A tyrosine stands out from a helix of the target, the DUF2007 domain-containing protein from Hyphomicrobium sp., at a site that also includes a loop rich in hydrophobic side chains.

The target sequence is: MRELIVTNDPVLISYAEALLKDQGIEAVVFDRNISLMEGSIGAFPRRLVVPGELWPKAAEILKHAGLGDWVAGNASK

The starting design is a 94-residue minibinder: SLSIEKQIKILKNLRKELPENMEKEMKELEEKAEEAIEELERQTAGLSPEEREEKLRELFGRIEYMENEIRENYEESLKKIEELIKELEEELNQ

The two are predicted to dock like this:
Amino acid sequence: MRELIVTNDPVLISYAEALLKDQGIEAVVFDRNISLMEGSIGAFPRRLVVPGELWPKAAEILKHAGLGDWVAGNASK
Amino acid sequence: SLSIEKQIKILKNLRKELPENMEKEMKELEEKAEEAIEELERQTAGLSPEEREEKLRELFGRIEYMENEIRENYEESLKKIEELIKELEEELNQ
């Protein structure tokens, strides 16, 4: 499994997941856990991951939909 | 292929789901808050009233922070989805 998007933006994650599902790719989302213990307040971003063999196709779909700047490993243009 | 019309449909469906998703997160927080309060009461049973009050105040501060974060995320999500729909609808009409 390879990270496709890492963000604290739940809309970006949900939108990317829906776009990929529409194109036949089932991605996995790792949500942050809610913790109320001191020092545990949600510092971990959400992650959208896909199998490594599907990553190039998934990245292209997201790029076509205008989400290319958010694809992991694509720090700039 | 993924058309602009399909992208708009997906975004509109996400917008419709936002209130339910926010309520689900708020319910999860309420459940965790109840568990945390009970655990804190057990952990502080041997402390002075002043020490226990301070720890409760800190916990409620964290609960309020998380409630506000959930509401802010919902408001930001709604705004972003509406902006994306607007941009895509403008592109469709050009």

Every structure and every effect on binding described here is computed rather than measured.

At the start, the binder's first helix lays I10, L11 and L14 against that tyrosine, target Y15. Its second helix meets target V11, and both helices reach the target loop around L36. Each candidate is made from the parent, the best design so far, and its mutations carry forward only if it becomes the new parent.

How does S77G change binding to the target? It boosts predicted binding greatly. Binder S77, on the second helix, rests against target V11, whereas glycine only grazes it. Elsewhere, binder L18 gains contact with target V11, binder A36 reaches target M37, and the backbone of binder L2 hydrogen-bonds to target H64. Binder Q7 loses its hydrogen bond to target Y15, and binder K80 eases off target D9. Removing the side chain may let the helices settle better around V11. This candidate becomes the parent.

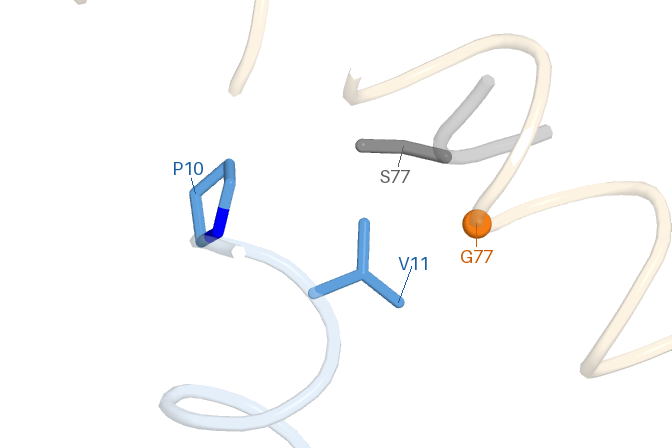
S77G is shown beside target P10 and V11, with the old side chain gray, the new one orange and target residues blue. Here and below, any dashes link polar atoms that lie close in one sampled model; a bond that most other predictions lack is treated as absent in the text.

Does E39F with R62W raise, lower or preserve binding? The pair is predicted to lower it. Binder E39 lies against target M37, but phenylalanine finds no lasting partner. Binder R62 hydrogen-bonds to the backbone of target L36 and touches L36, G39 and I41, while tryptophan keeps only I41. Other contacts with target L36 and M37 go too, suggesting a looser hold on the loop, though neither mutation can be blamed alone.

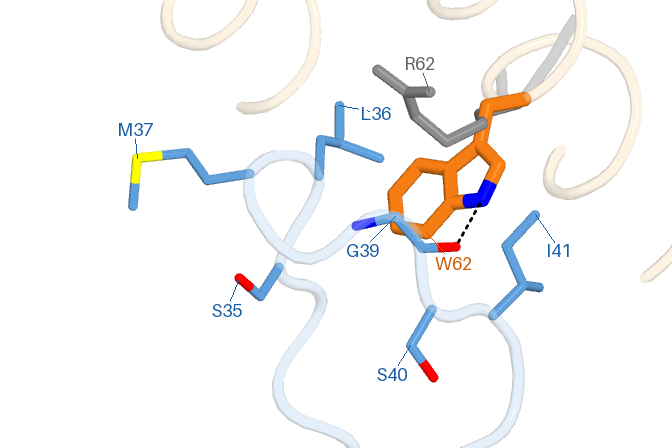
R62W is shown with target loop residues including L36, G39 and I41.

What is the impact of L14F with L84R on binding strength? Predicted strength decreases sharply. Both binder leucines touch target Y15 in the parent. F14 keeps target S14 and Y15 and adds V11, but R84 leaves the tyrosine and merely brushes target A65. Crowding by the new ring or lost hydrophobic cover on Y15 could be responsible.

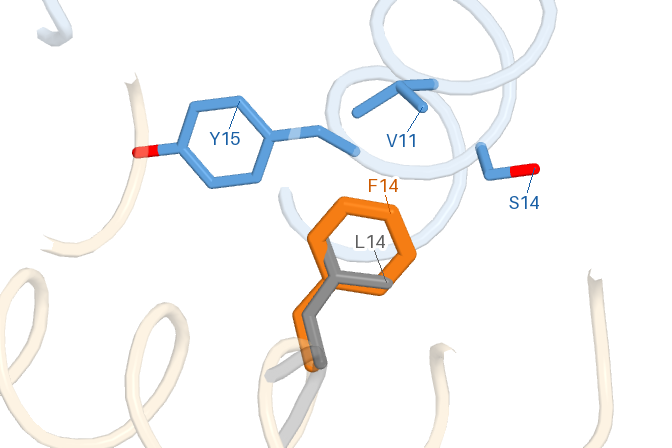
L14F is shown with target V11, S14 and Y15.

How do Y65M and I70Y change binding? Together they erode modelled binding. On the second helix, binder Y65 leans on target I41, and methionine makes no stable replacement contact. Position 70 just trades a glancing touch on target R32 for one on I34. Binder R62 also loses its hold on target L36, so a less secure loop is again a plausible cause.

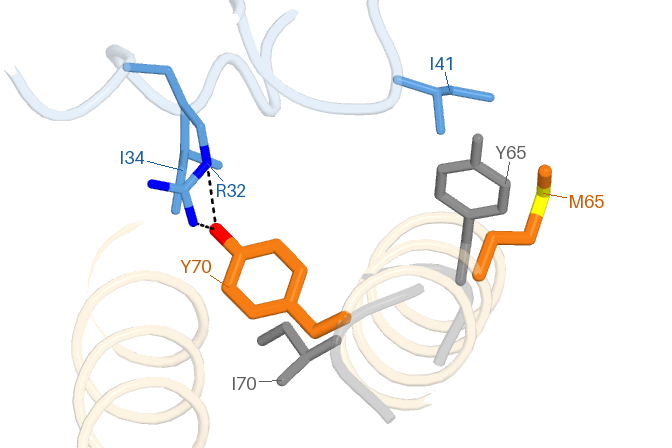
I70Y and Y65M appear with target R32, I34 and I41.

Does L40W with G77S raise, lower or preserve binding? It lowers predicted binding by a wide margin. Binder L40 touches target M37, whereas tryptophan has no consistent partner. Restoring serine at 77 gives only faint contact with target P10 and V11, and binder L18 comes off V11. This fits the earlier preference for glycine, although the tryptophan may share the cost.

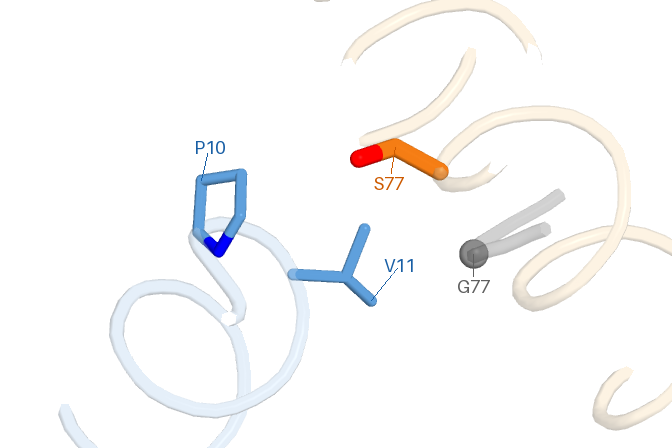
G77S appears beside target P10 and V11.

What do L2V and L59Q do to binding strength? Computed strength is essentially unaffected. Near the binder's N-terminus, V2 keeps target L19 but exchanges H64 for Q23. Binder position 59 gives up packing against target L36 and instead hydrogen-bonds to the backbone of G39 and I41. Contacts with target M37 and the hydrogen bond from binder R62 disappear, so gains and losses may cancel. The parent stays.

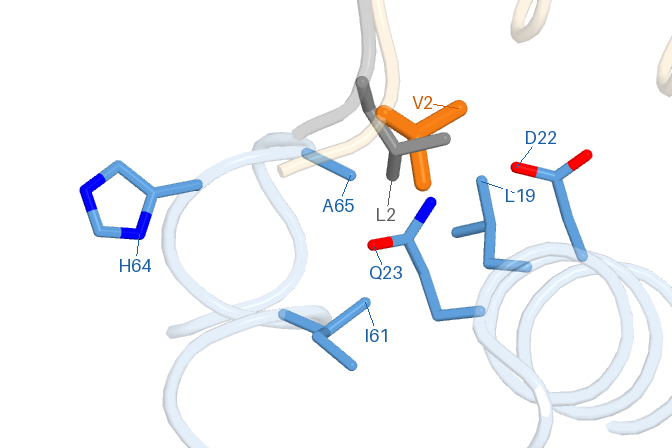
L2V is shown with target residues including L19, Q23 and H64.

How does Q7N with E39R change binding? It is expected to erode binding severely. Binder Q7 touches target A65, while the shorter asparagine hydrogen-bonds to Y15 instead. Binder position 39 shifts from target M37 to L36, and binder A36 loses both of those residues. The backbone bond from binder L2 to target H64 also goes. The first helix may sit less well despite its new hydrogen bond.

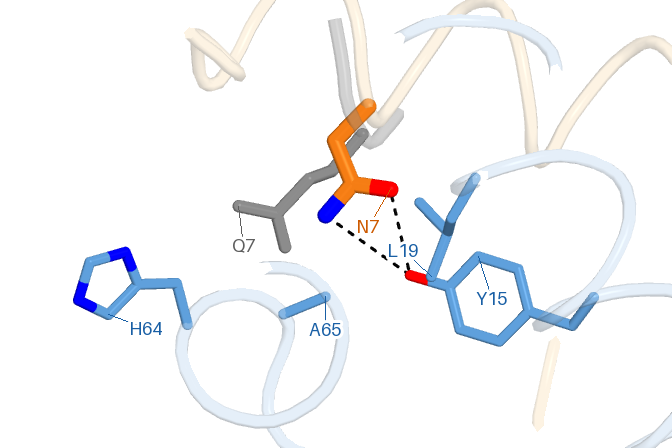
Q7N is shown with target Y15, L19, H64 and A65.

Do M66Y and I81L raise, lower or preserve binding? They raise predicted binding. On the second helix, binder M66 touches target I34 and I41, whereas tyrosine lies against I34 and L36. Binder position 81 meets target V11 before and after, while binder Y74 loses that contact. A broad ring may suit the hydrophobic loop, or leucine may fit V11 better, but the effects cannot be separated. Both mutations enter the new parent.

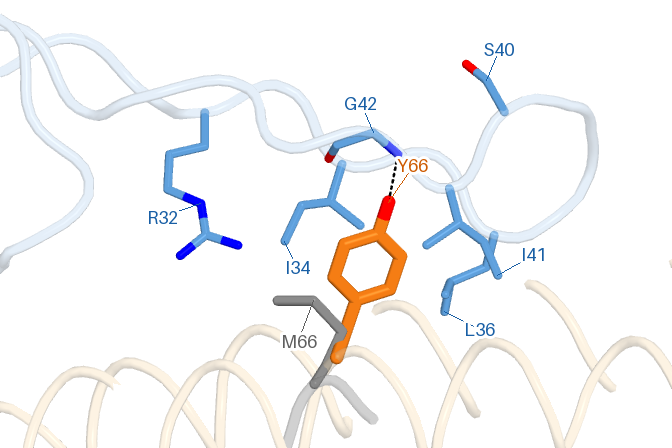
M66Y appears with target loop residues including I34, L36 and I41.

What is the impact of L14I with K80H? Predicted binding strength decreases. Binder position 14 still touches target S14 and Y15, and position 80 still only skims target D9, so these contacts do not explain the drop. Isoleucine branches close to the backbone and may disturb nearby packing, as binder I10 does lose target D22.

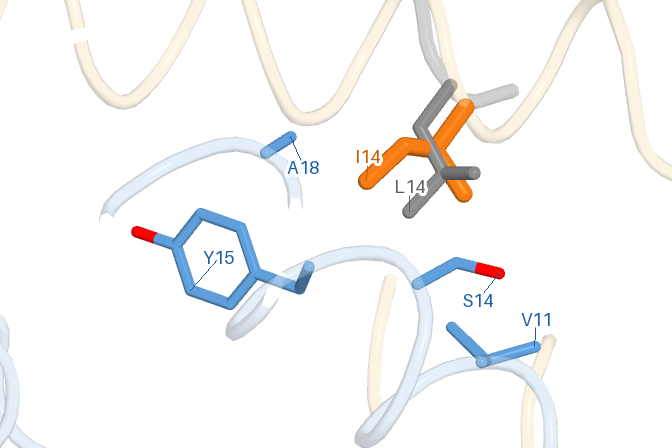
L14I appears with target V11, S14, Y15 and A18.

How does L84M change binding? It leaves modelled binding much as it is. Leucine and methionine at this second-helix position both rest on target Y15, suggesting that either hydrophobic chain can cover the ring. The parent keeps leucine.

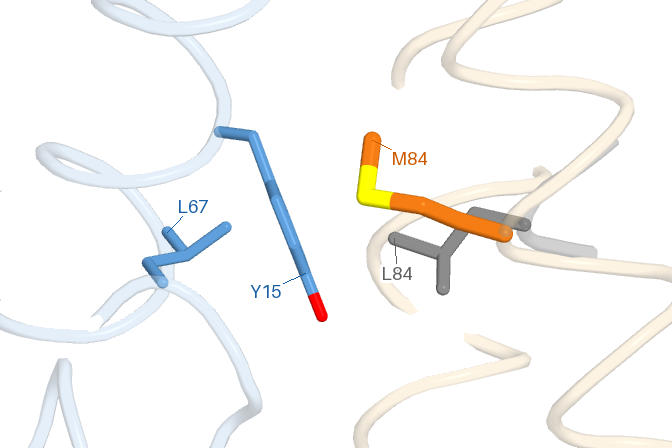
L84M is shown beside target Y15 and L67.

Does L2I raise, lower or preserve binding? It is predicted to preserve it. Isoleucine retains the leucine's contact with target L19 and adds Q23, while binder I10 slips off L19. This end of the binder seems tolerant of similar aliphatic shapes, and the mutation is not kept.

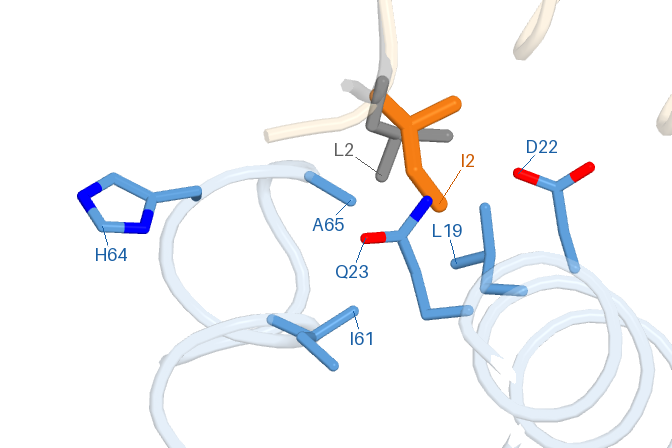
L2I is shown with target residues including L19 and Q23.

What does K32L do to binding strength? Computed strength is about the same. Binder K32, on the first helix, hardly reaches target I34 and L36, whereas leucine settles against I34. The hydrophobic match is reasonable but apparently adds too little to matter, so lysine stays.

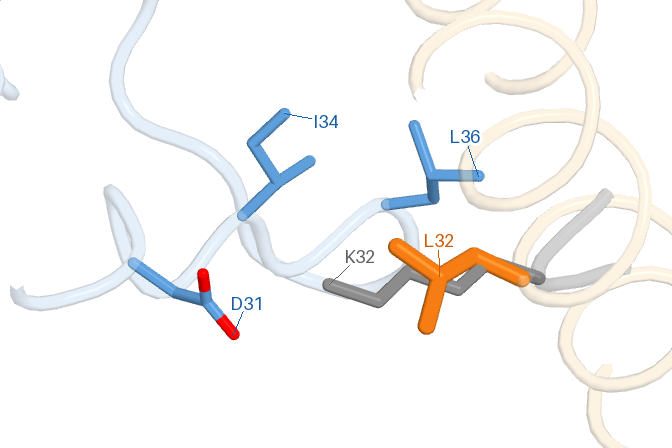
K32L appears beside target D31, I34 and L36.

How do L2F and K80A change binding? They erode predicted binding. Binder L2 touches target L19, and phenylalanine extends this to Q23, I61 and A65. Alanine at 80 gives up the lysine's light contact with target D9. The ring may fit awkwardly despite its reach, or the positive charge near D9 may be missed.

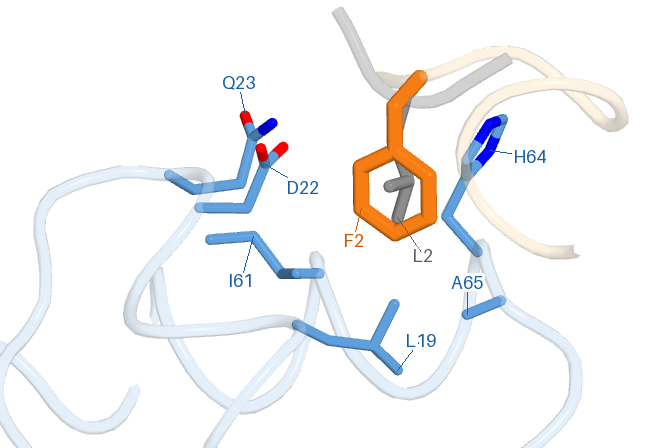
L2F appears with target residues including L19, Q23, I61 and A65.

Does Y66F raise, lower or preserve binding? It preserves modelled binding. Phenylalanine keeps the tyrosine's contacts with target I34 and L36 and adds G42. Since only the hydroxyl is removed, whatever this binder position contributes probably comes from the ring. The parent retains tyrosine.

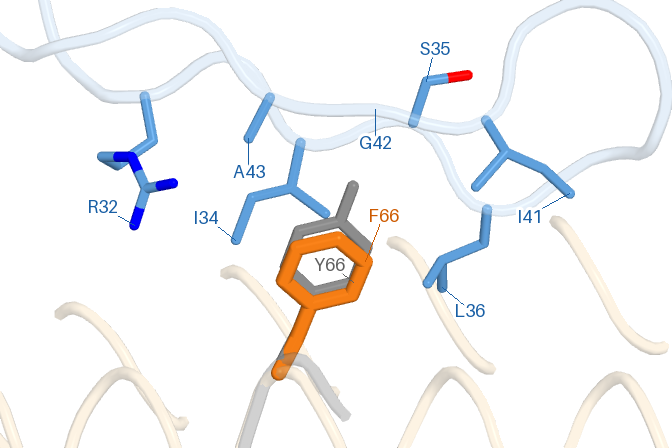
Y66F is shown with target loop residues including I34, L36 and G42.

What is the impact of Q7R on binding strength? Predicted strength is largely unaffected. Glutamine and arginine at this first-helix position both lean on target A65. The added charge forms no salt bridge, which may be why it brings no benefit, and the parent is unchanged.

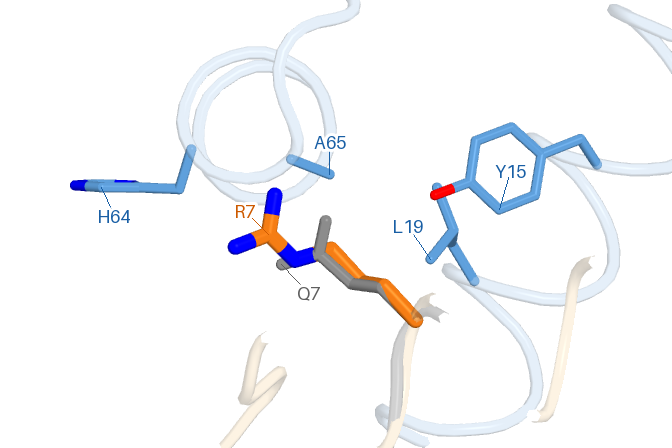
Q7R is shown with target Y15, L19, H64 and A65.

How does E25W change binding? It erodes predicted binding heavily. Binder E25, on the first helix, forms a salt bridge with target R46. Tryptophan lies against R46 and P10 but cannot pair with the charge. The salt bridge from binder E69 to target R32 also breaks, and binder Y74 leaves target P10. Lost charge pairing and added bulk probably both contribute.

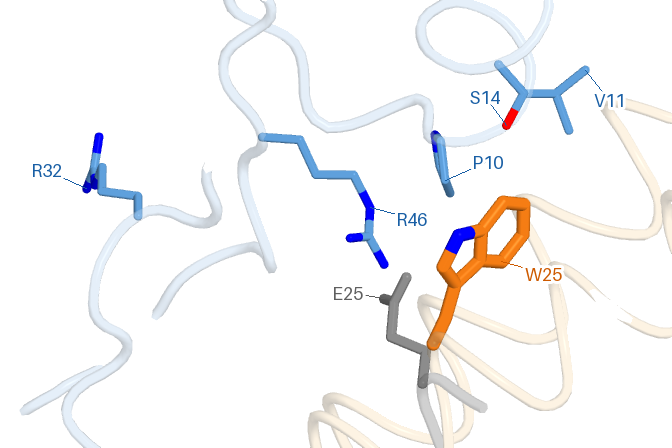
E25W appears with target residues including P10, R32 and R46.

Does L2S with E25Y raise, lower or preserve binding? It is predicted to lower it steeply. In the parent, binder L2 touches target L19 and binder E25 pairs with target R46. This candidate cannot be placed reliably on the target, so its contacts are unknown. The result fits a need for glutamate at 25, but the serine may also matter.

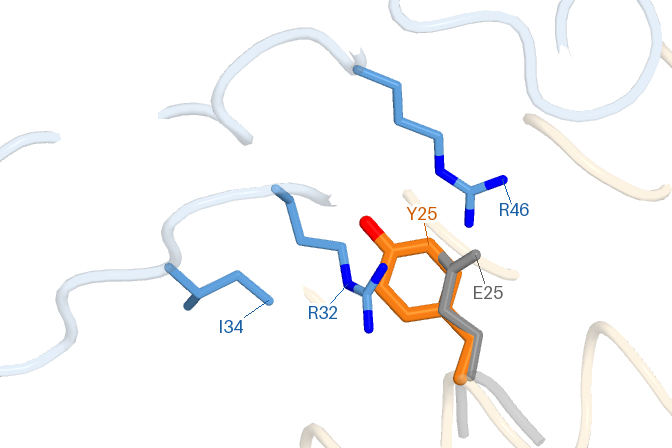
E25Y is drawn with target R32, I34 and R46.

What do N73D and Y74V do to binding strength? Computed strength decreases greatly. Binder N73 hydrogen-bonds to the backbone of target N8, and both it and binder Y74 rest on target P10. Aspartate keeps P10 and gains salt bridges with target R32 and R46, but its side chain cannot donate that hydrogen bond. Valine has no stable contact, and binder L18 and L84 lose target V11 and Y15, respectively. The new charge pairs apparently cannot offset these losses.

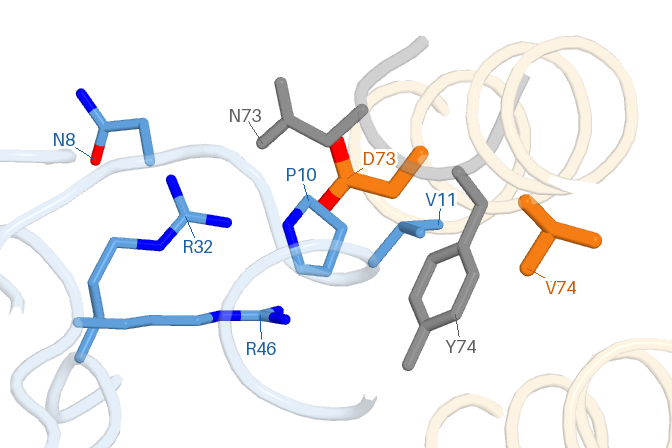
N73D and Y74V appear with target N8, P10, V11, R32 and R46.

The best design overall carries S77G, M66Y and I81L. It is predicted to bind far better than the start, and its interface is modelled with confidence.

Its sequence is: SLSIEKQIKILKNLRKELPENMEKEMKELEEKAEEAIEELERQTAGLSPEEREEKLRELFGRIEYYENEIRENYEEGLKKLEELIKELEEELNQ

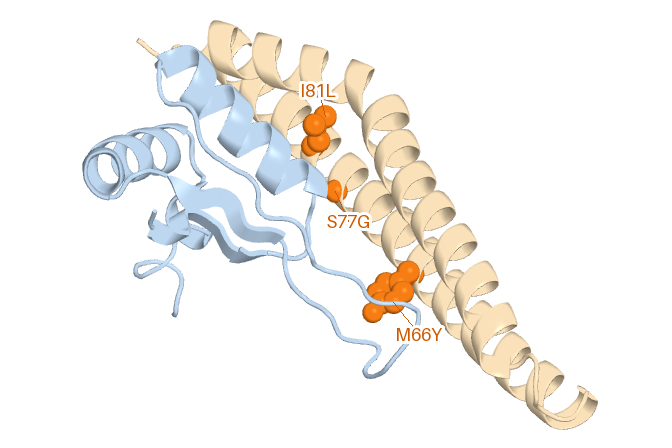
The whole final complex shows the target in pale blue, the binder in pale orange and side chains that differ from the start as orange spheres.

Against the target's helical face, the predictions favor hydrophobic cover with room to fit closely. Binder I10, L11, L14 and L84 surround target Y15, with methionine also tolerated at 84. Binder L18 and L81 meet target V11, and glycine in place of serine at binder position 77 is the one gain traced to a single mutation.

Along the target loop bearing I34, L36 and M37, the favored design offers an aromatic ring at binder position 66, nonpolar support from L29, A36, L40, L59 and I63, packing from E39, and R62 to hydrogen-bond to the target backbone. The predictions also favor keeping the polar links from binder E25 to target R46, binder E69 to target R32, and binder N73 to target N8, with binder Y74 against target P10.

Binder position 2 accepts similar aliphatic residues, 7 accepts arginine and 32 accepts leucine, all without predicted gain. The predictions argue against an aromatic residue in place of E25 and against combinations that uncover target Y15 or P10 or strip contacts from the loop without replacing them, even when a bulkier side chain or a new salt bridge looks attractive on its own.